Side-chain replacements in a minibinder for a Vibrio parahaemolyticus protein

The target is a putative nucleotidyltransferase substrate binding domain-containing protein from Vibrio parahaemolyticus.

Target sequence: MLENNGHNEKSLNIKKSAIGLLVDIARIYALHKGGGMLSTEERFDFAYDRGLINSTSHQDLIGTYRYVTQLRYSHQLQCLQGGKPVTNAIFPEHFGSFERQHLKDAFRIIRGYQDTLKMKFGS

Starting binder: DDLTLQQMYDLGMQFIAEAVEDNSDDDDDDDIEKEVELAALRLKELFEEAEKKGIKISEFVDKFVSKLVKFISKIYKKSNKEIKEFLND

The two are predicted to dock like this:
Amino acid sequence: MLENNGHNEKSLNIKKSAIGLLVDIARIYALHKGGGMLSTEERFDFAYDRGLINSTSHQDLIGTYRYVTQLRYSHQLQCLQGGKPVTNAIFPEHFGSFERQHLKDAFRIIRGYQDTLKMKFGS
Amino acid sequence: DDLTLQQMYDLGMQFIAEAVEDNSDDDDDDDIEKEVELAALRLKELFEEAEKKGIKISEFVDKFVSKLVKFISKIYKKSNKEIKEFLND
Repeated sequence: MLENNGHNEKSLNIKKSAIGLLVDIARIYALHKGGGMLSTEERFDFAYDRGLINSTSHQDLIGTYRYVTQLRYSHQLQCLQGGKPVTNAIFPEHFGSFERQHLKDAFRIIRGYQDTLKMKFGS
Repeated sequence: DDLTLQQMYDLGMQFIAEAVEDNSDDDDDDDIEKEVELAALRLKELFEEAEKKGIKISEFVDKFVSKLVKFISKIYKKSNKEIKEFLND
């Protein structure tokens, strides 16, 4: 009998806390330059092509988006392989220290671009 | 430049609807629903003001995006708090 993975450990919703925010950042950037319905990566490409974000920002946003998307898929595959409900709830305490630090770095990038949006377009 | 004022408004309303769907885990439904109503109202007011005053699409875009950035800040507030705590571990 496999134990329930619903321990009292802290979880993070990777879709809501990382992927959703990046998708909405991309939507804002594309919309500001008049871009229509595009994929998330195409929206970042469009923003870069139109001069709204520079090369470093483009690389940061694309790379971070690919990382958190892959993390979500890997987590959900593990849920399926373990015969457990498919969720978006990841448990960083179960990660090795190297991967946990990588996740922290991704979140620092995401928060930084959220702050940049507030500074550039906010009140 | 390629989009009309109406098209920008329609995309903004779609933005709000999709962001709610992408972030609906039912924990914050009442708060999110209120923020959706406020954001939609503010976009509608901007659209009507722009039509009435003949505001150029470039002026509408900046104000429009500003309202969407504020909306994003509201709907991700709880998630941002959780991430800040994680980063401080």

Every structure and binding outcome here is a computational prediction, not a measurement.

Step 1 is N23S, in the binder's first helix, where the asparagine only grazes target K16. The result is a large predicted loss. The serine makes no lasting contact, and binder L11, F15 and E18 lose packing against target L31, I28 and R27, respectively. The helix may sit differently, though the contacts don't show why. The starting binder remains the current lead.

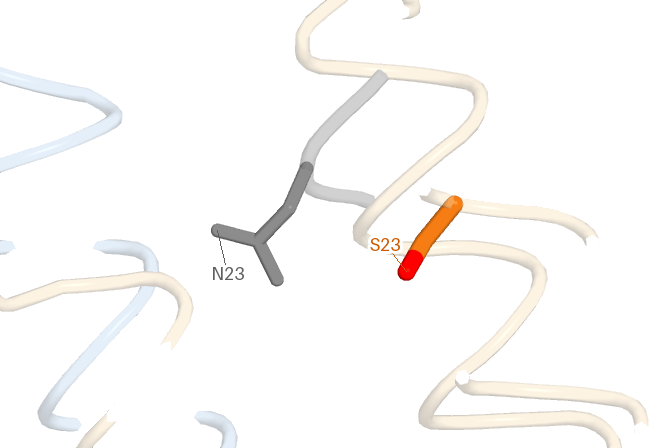
N23S with the old binder overlaid on the new pose, the old side chain gray and the new one orange; target residues, blue in these close-ups, are too distant to appear. Only one of the repeated predictions is pictured each time, with dashes for its possible hydrogen bonds; some don't hold up in repeat predictions, and the text doesn't count them.

Step 2 is F15Y+I83E+L87W. In the first helix, F15 rests against target D24, R27 and I28. In the third, I83 touches target S17, F107 and R111, and L87 touches K104 and R108. The calculation disfavors the set, so it is dropped. E83 forms a salt bridge with target R111 and W87 reaches the patch around L103 and F107, but the pose shifts and Y15 has no steady partner. Those gains may come at the first helix's expense.

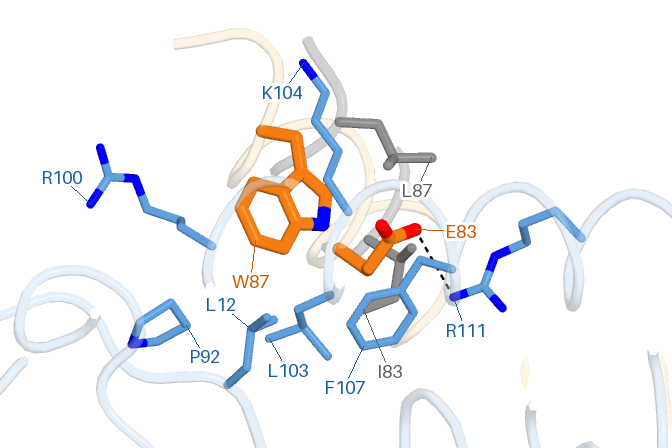
L87W and I83E with target L12, L103, K104, F107 and R111.

Step 3 is Q14R+S66R. Q14 brushes target M37, while S66, in the third helix, hydrogen-bonds to the backbone of target F121. Together they give a predicted gain and become the current lead. R14 hydrogen-bonds to the target's G36 backbone despite lying near the positive R43, R66 leans on target S123, and binder E18 gains a salt bridge to R43. Arginine's reach plausibly helps it find these target loops, but the credit can't be divided here.

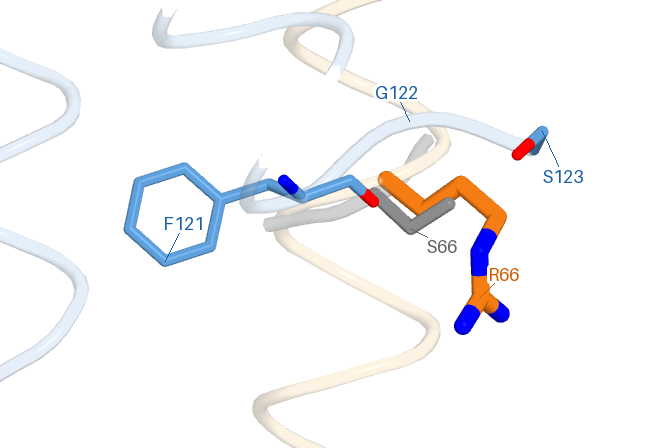
S66R beside target F121, G122 and S123.

Step 4 is D62N, at a third-helix aspartate that now just skims target H32. The replacement is predicted to be harmless but no better, and is not kept. Asparagine touches H32 just as lightly, which suggests the negative charge contributes little.

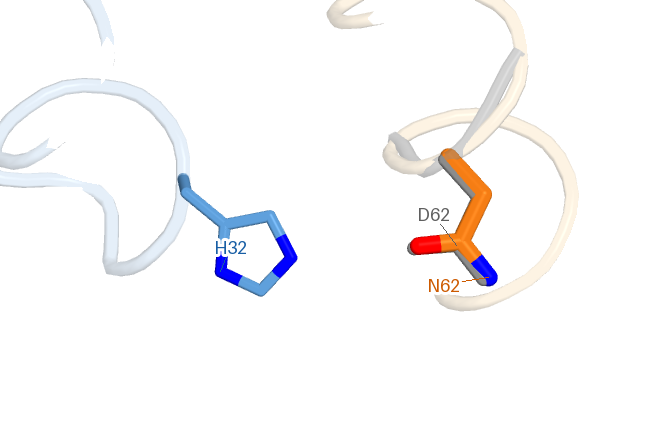
D62N next to target H32.

Step 5 is F86Y. Near the end of the third helix, this phenylalanine nestles among target L12, P92, R100, L103, K104 and F107. Predicted affinity is essentially unchanged, so F86 stays. Tyrosine keeps the same partners except R100. The ring probably does the work on this largely hydrophobic patch, with the hydroxyl adding nothing.

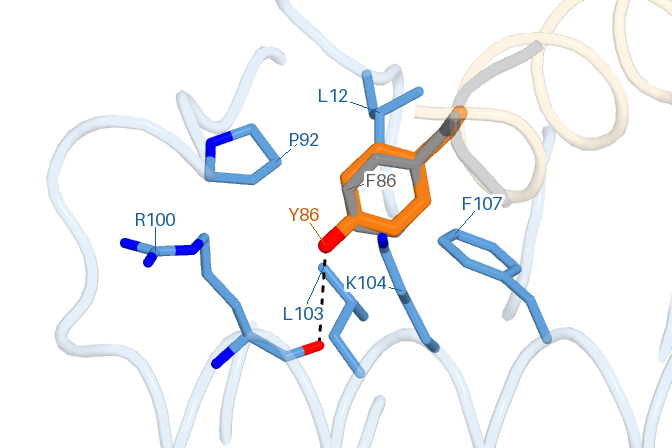
F86Y among target L12, P92, R100, L103, K104 and F107.

Step 6 is R66Y, replacing the arginine that lies against target S123. This is expected to reduce affinity sharply, and the current lead stands. Tyrosine settles on target F121 and G122, while distant salt bridges disappear: binder E18 to target R43, D22 to R27, and D25 to K15. A rigid, bulky ring here may nudge the whole binder out of position.

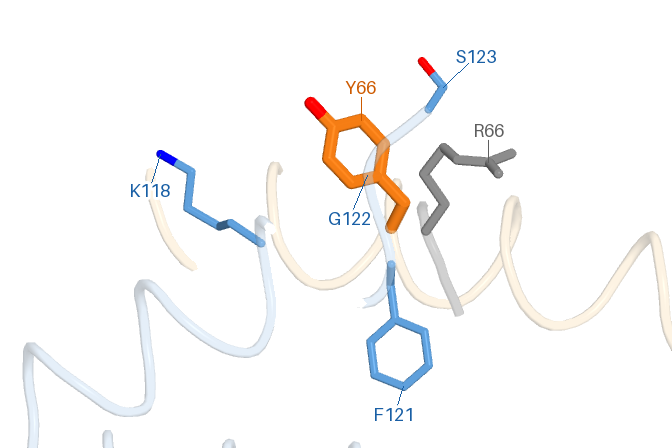
R66Y with target K118, F121, G122 and S123.

Step 7 is S79G+L87Q, both in the third helix. S79 sits against target S17, and L87 against target K104 and R108. The calculation strongly disfavors the pair, which is discarded. Glycine hardly reaches S17, and glutamine trades the leucine's packing for a hydrogen bond to the K104 backbone. Glycine tends to weaken helices, and leucine probably suits the aliphatic stems of lysine and arginine better than an amide does, so either could be responsible.

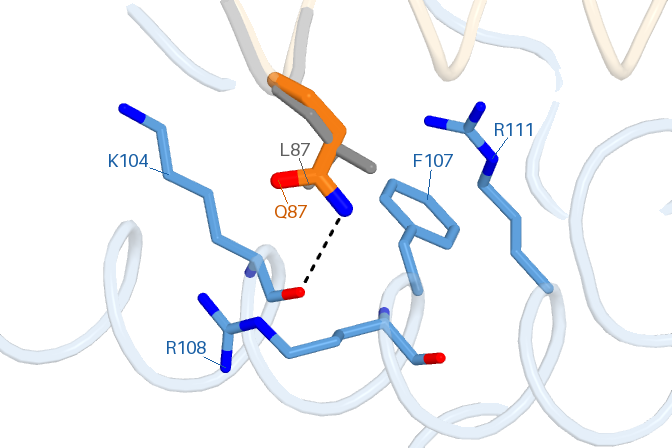
L87Q with target K104, F107, R108 and R111.

Step 8 is S58R, at a third-helix serine with no consistent target partner. It is predicted to stabilize the complex and joins the current lead. The arginine has no consistent partner either, although binder L11 now meets target G34 and binder R14 lies against G36. The effect is presumably indirect, and the contacts don't reveal its cause.

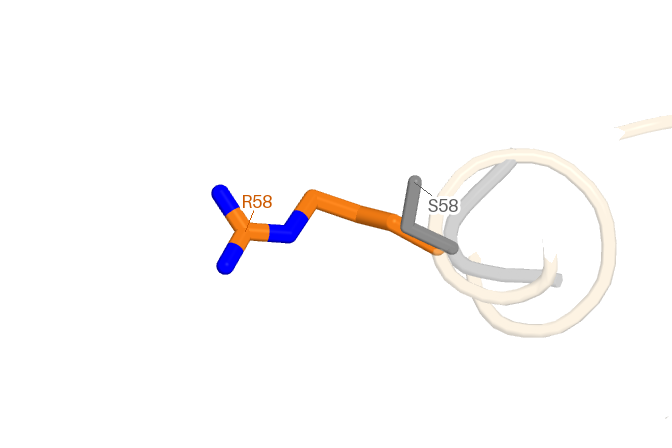
S58R, with no target residue near enough to be shown.

Step 9 is L68F+Y76R+I83V, all along the third helix. L68 touches target I28. Y76 lies across target K16, G20, L21 and D24, hydrogen-bonding to D24 and the G20 backbone. I83 contacts target S17, F107 and R111. The combination is expected to enhance affinity and is carried forward. F68 spans target I28 and L31, R76 makes a salt bridge with D24 despite the nearby R27, and V83 keeps the isoleucine's partners. Binder F15 moves from target D24 and I28 toward A30 and L31. Fuller hydrophobic coverage and the new charge pair are both plausible causes, but neither is tested alone.

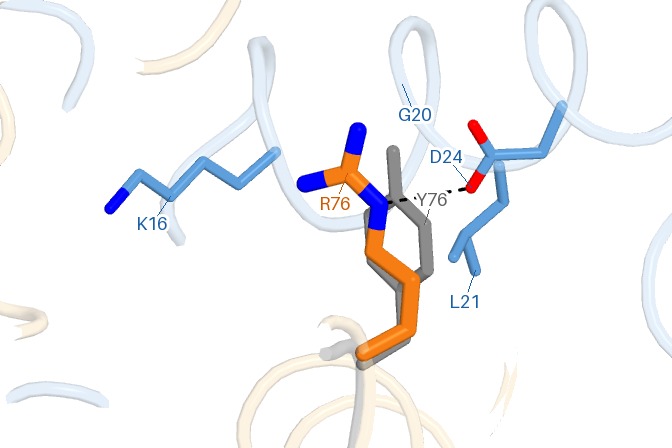
Y76R with target K16, G20, L21 and D24.

Step 10 is R14M+F15W. R14 lies against target G36 and bonds to its backbone, while F15 fits among target R27, A30, L31 and R43. A large predicted loss follows, leaving the current lead in place. Methionine cannot donate that hydrogen bond and loses steady contact, and tryptophan holds only R27 and L31. Binder L11 also comes off target L31. The missing bond, a poorly fitting ring, or both could be loosening the first helix.

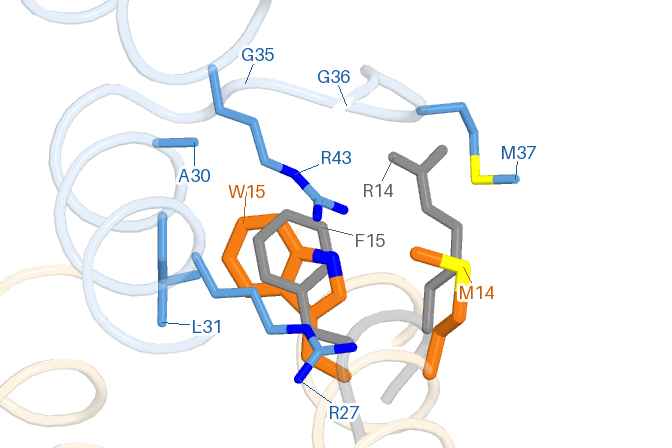
R14M and F15W with target R27, A30, L31, G36 and R43.

Step 11 is E18R+D28M. E18 forms salt bridges with target R27 and R43, and D28, in the loop after the first helix, forms one with target K16. The pair is predicted to be very harmful and is set aside. R18 puts a positive charge against R27, M28 finds no stable partner, and binder R14 lets go of target G36. The likely lesson is that this basic surface prefers acidic partners, though the two effects can't be separated.

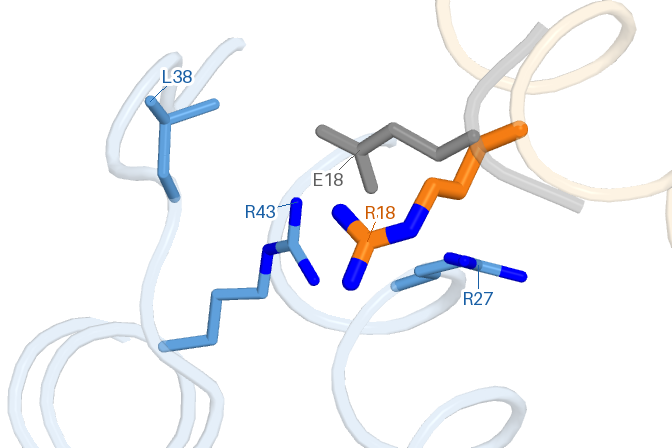
E18R near target R27, L38 and R43.

Step 12 is F15D+V61N+F68W. F15 contacts target R27, A30, L31 and R43, V61 rests on target H32, and F68 covers target I28 and L31. These replacements are predicted to destabilize the complex and are not adopted. D15 gains a salt bridge with R27, N61 stays on H32, and W68 lies on R27 and I28. Neither position 15 nor 68 now touches L31, so an added charge pair apparently fails to repay the lost hydrophobic packing.

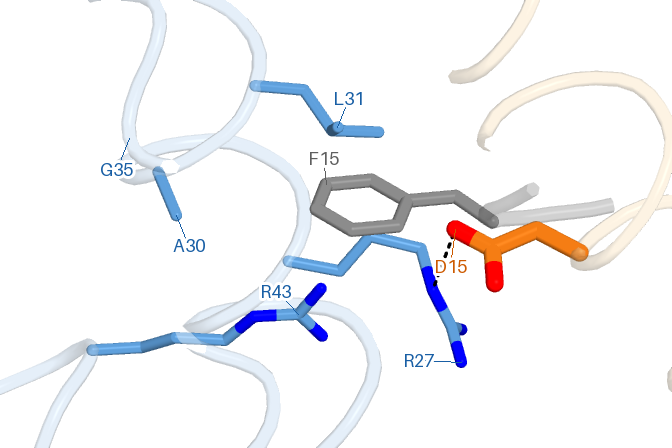
F15D with target R27, A30, L31, G35 and R43.

Step 13 is R66A+I72L. In the current lead, R66 lies against target F121 and hydrogen-bonds to its backbone, and I72 touches target D24. The calculation neither favors nor disfavors the pair, so nothing changes. Alanine meets target G122, and leucine keeps D24 while adding I28. The arginine seems dispensable, unless the leucine is compensating for it.

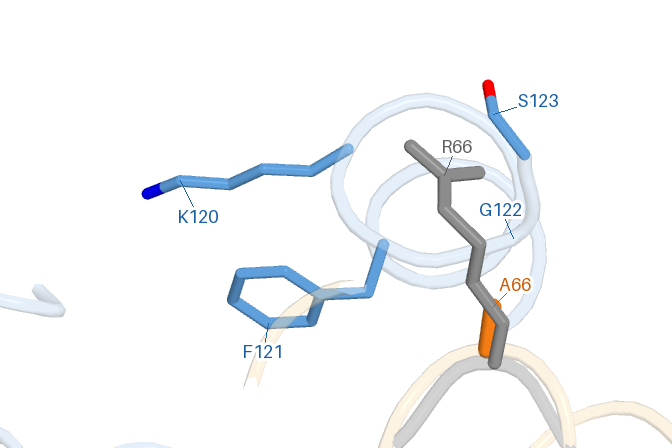
R66A with target K120, F121, G122 and S123.

Step 14 is D62S+R66S. D62 makes glancing contact with target H32, and R66 again starts out against target F121. There is no real predicted gain or loss, and the current lead is retained. S62 brushes F121, while S66 preserves the hydrogen bond to that residue's backbone. With small side chains tolerated at position 66 in both this step and step 13, the earlier gain from Q14R+S66R may owe more to R14, although the surrounding design has changed since.

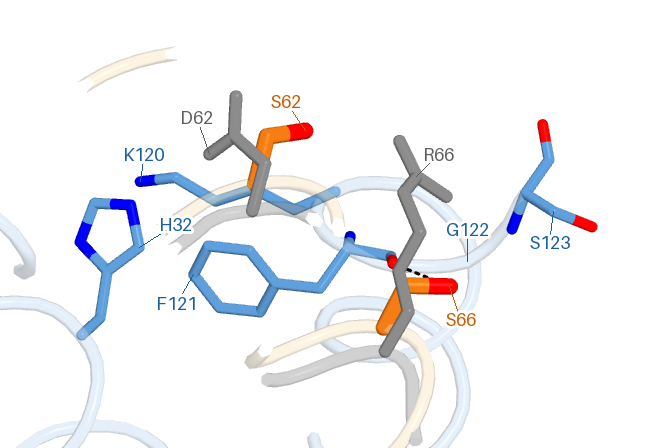
D62S and R66S with target H32, F121, G122 and S123.

Step 15 is D22E+K81Q. D22, in the first helix, has a salt bridge to target R27 and a hydrogen bond from its own backbone to target K15. K81, in the third helix, has no regular target contact. Affinity is expected to fall steeply, and the pair is left out. Neither new residue engages the target steadily. Glutamate keeps the charge but is longer, so the site may depend on aspartate's geometry, though an indirect effect of K81Q can't be excluded.

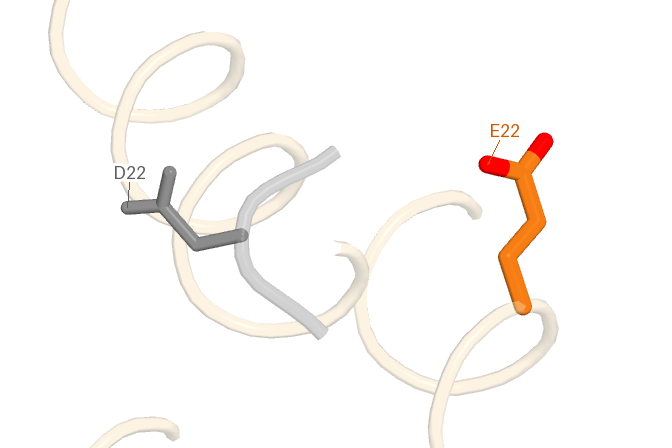
D22E with the old binder overlaid on the new pose, and no target residue close enough to draw.

Step 16 is D89N, at the binder's C-terminal residue, which lightly touches target K104. The calculation strongly disfavors it, and D89 stays. Asparagine makes only faint contact with target R100 and K104. Losing a negative charge near these basic residues may matter, but such slight contacts don't explain the size of the drop.

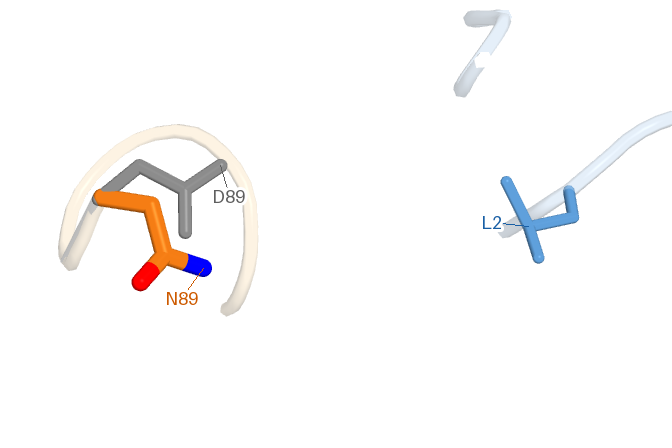
D89N, shown with target L2.

The best design overall is the one reached in step 9, carrying Q14R+S58R+S66R+L68F+Y76R+I83V. It shows a large predicted gain over the start, and its interface is modelled with confidence.

Final binder: DDLTLQQMYDLGMRFIAEAVEDNSDDDDDDDIEKEVELAALRLKELFEEAEKKGIKIREFVDKFVRKFVKFISKIRKKSNKEVKEFLND

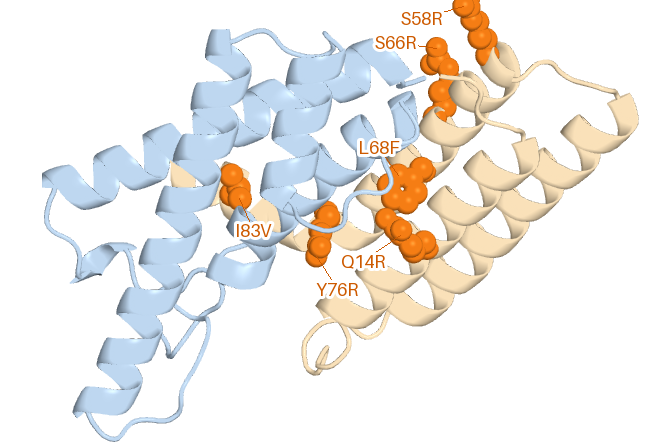
The final complex, with the target pale blue, the binder pale orange and side chains that differ from the start as orange spheres.

For this target, the predictions favor hydrophobic coverage of two patches. Target I28, L31 and H32 are covered by binder M8, L11, F15, V61, F64, V65, F68 and V69, with phenylalanine the preferred choice at 15 and 68. The patch around target L12, L103 and F107 takes a phenylalanine or tyrosine at binder position 86, flanked by aliphatic residues at 83 and 87.

Around those patches, the predictions favor complementary charge: binder E18 and D22 facing target R27 and R43, and binder D25 and D28 facing target K15 and K16. The best design also has arginine at 76 to pair with target D24, at 14 to reach the G36 backbone, and at 58 for no visible reason. Binder position 62 appears permissive, and 66 accepts arginine, alanine or serine.

The single replacements to avoid, by these predictions, are R66Y, N23S and D89N, the last two despite their slight contacts. With less certainty, since they come in combinations, the calculation also disfavors replacing binder F15, removing the arginine at 14, reversing the charge at 18, neutralizing D28, lengthening D22, introducing glycine at 79, and putting tryptophan or glutamine at 87.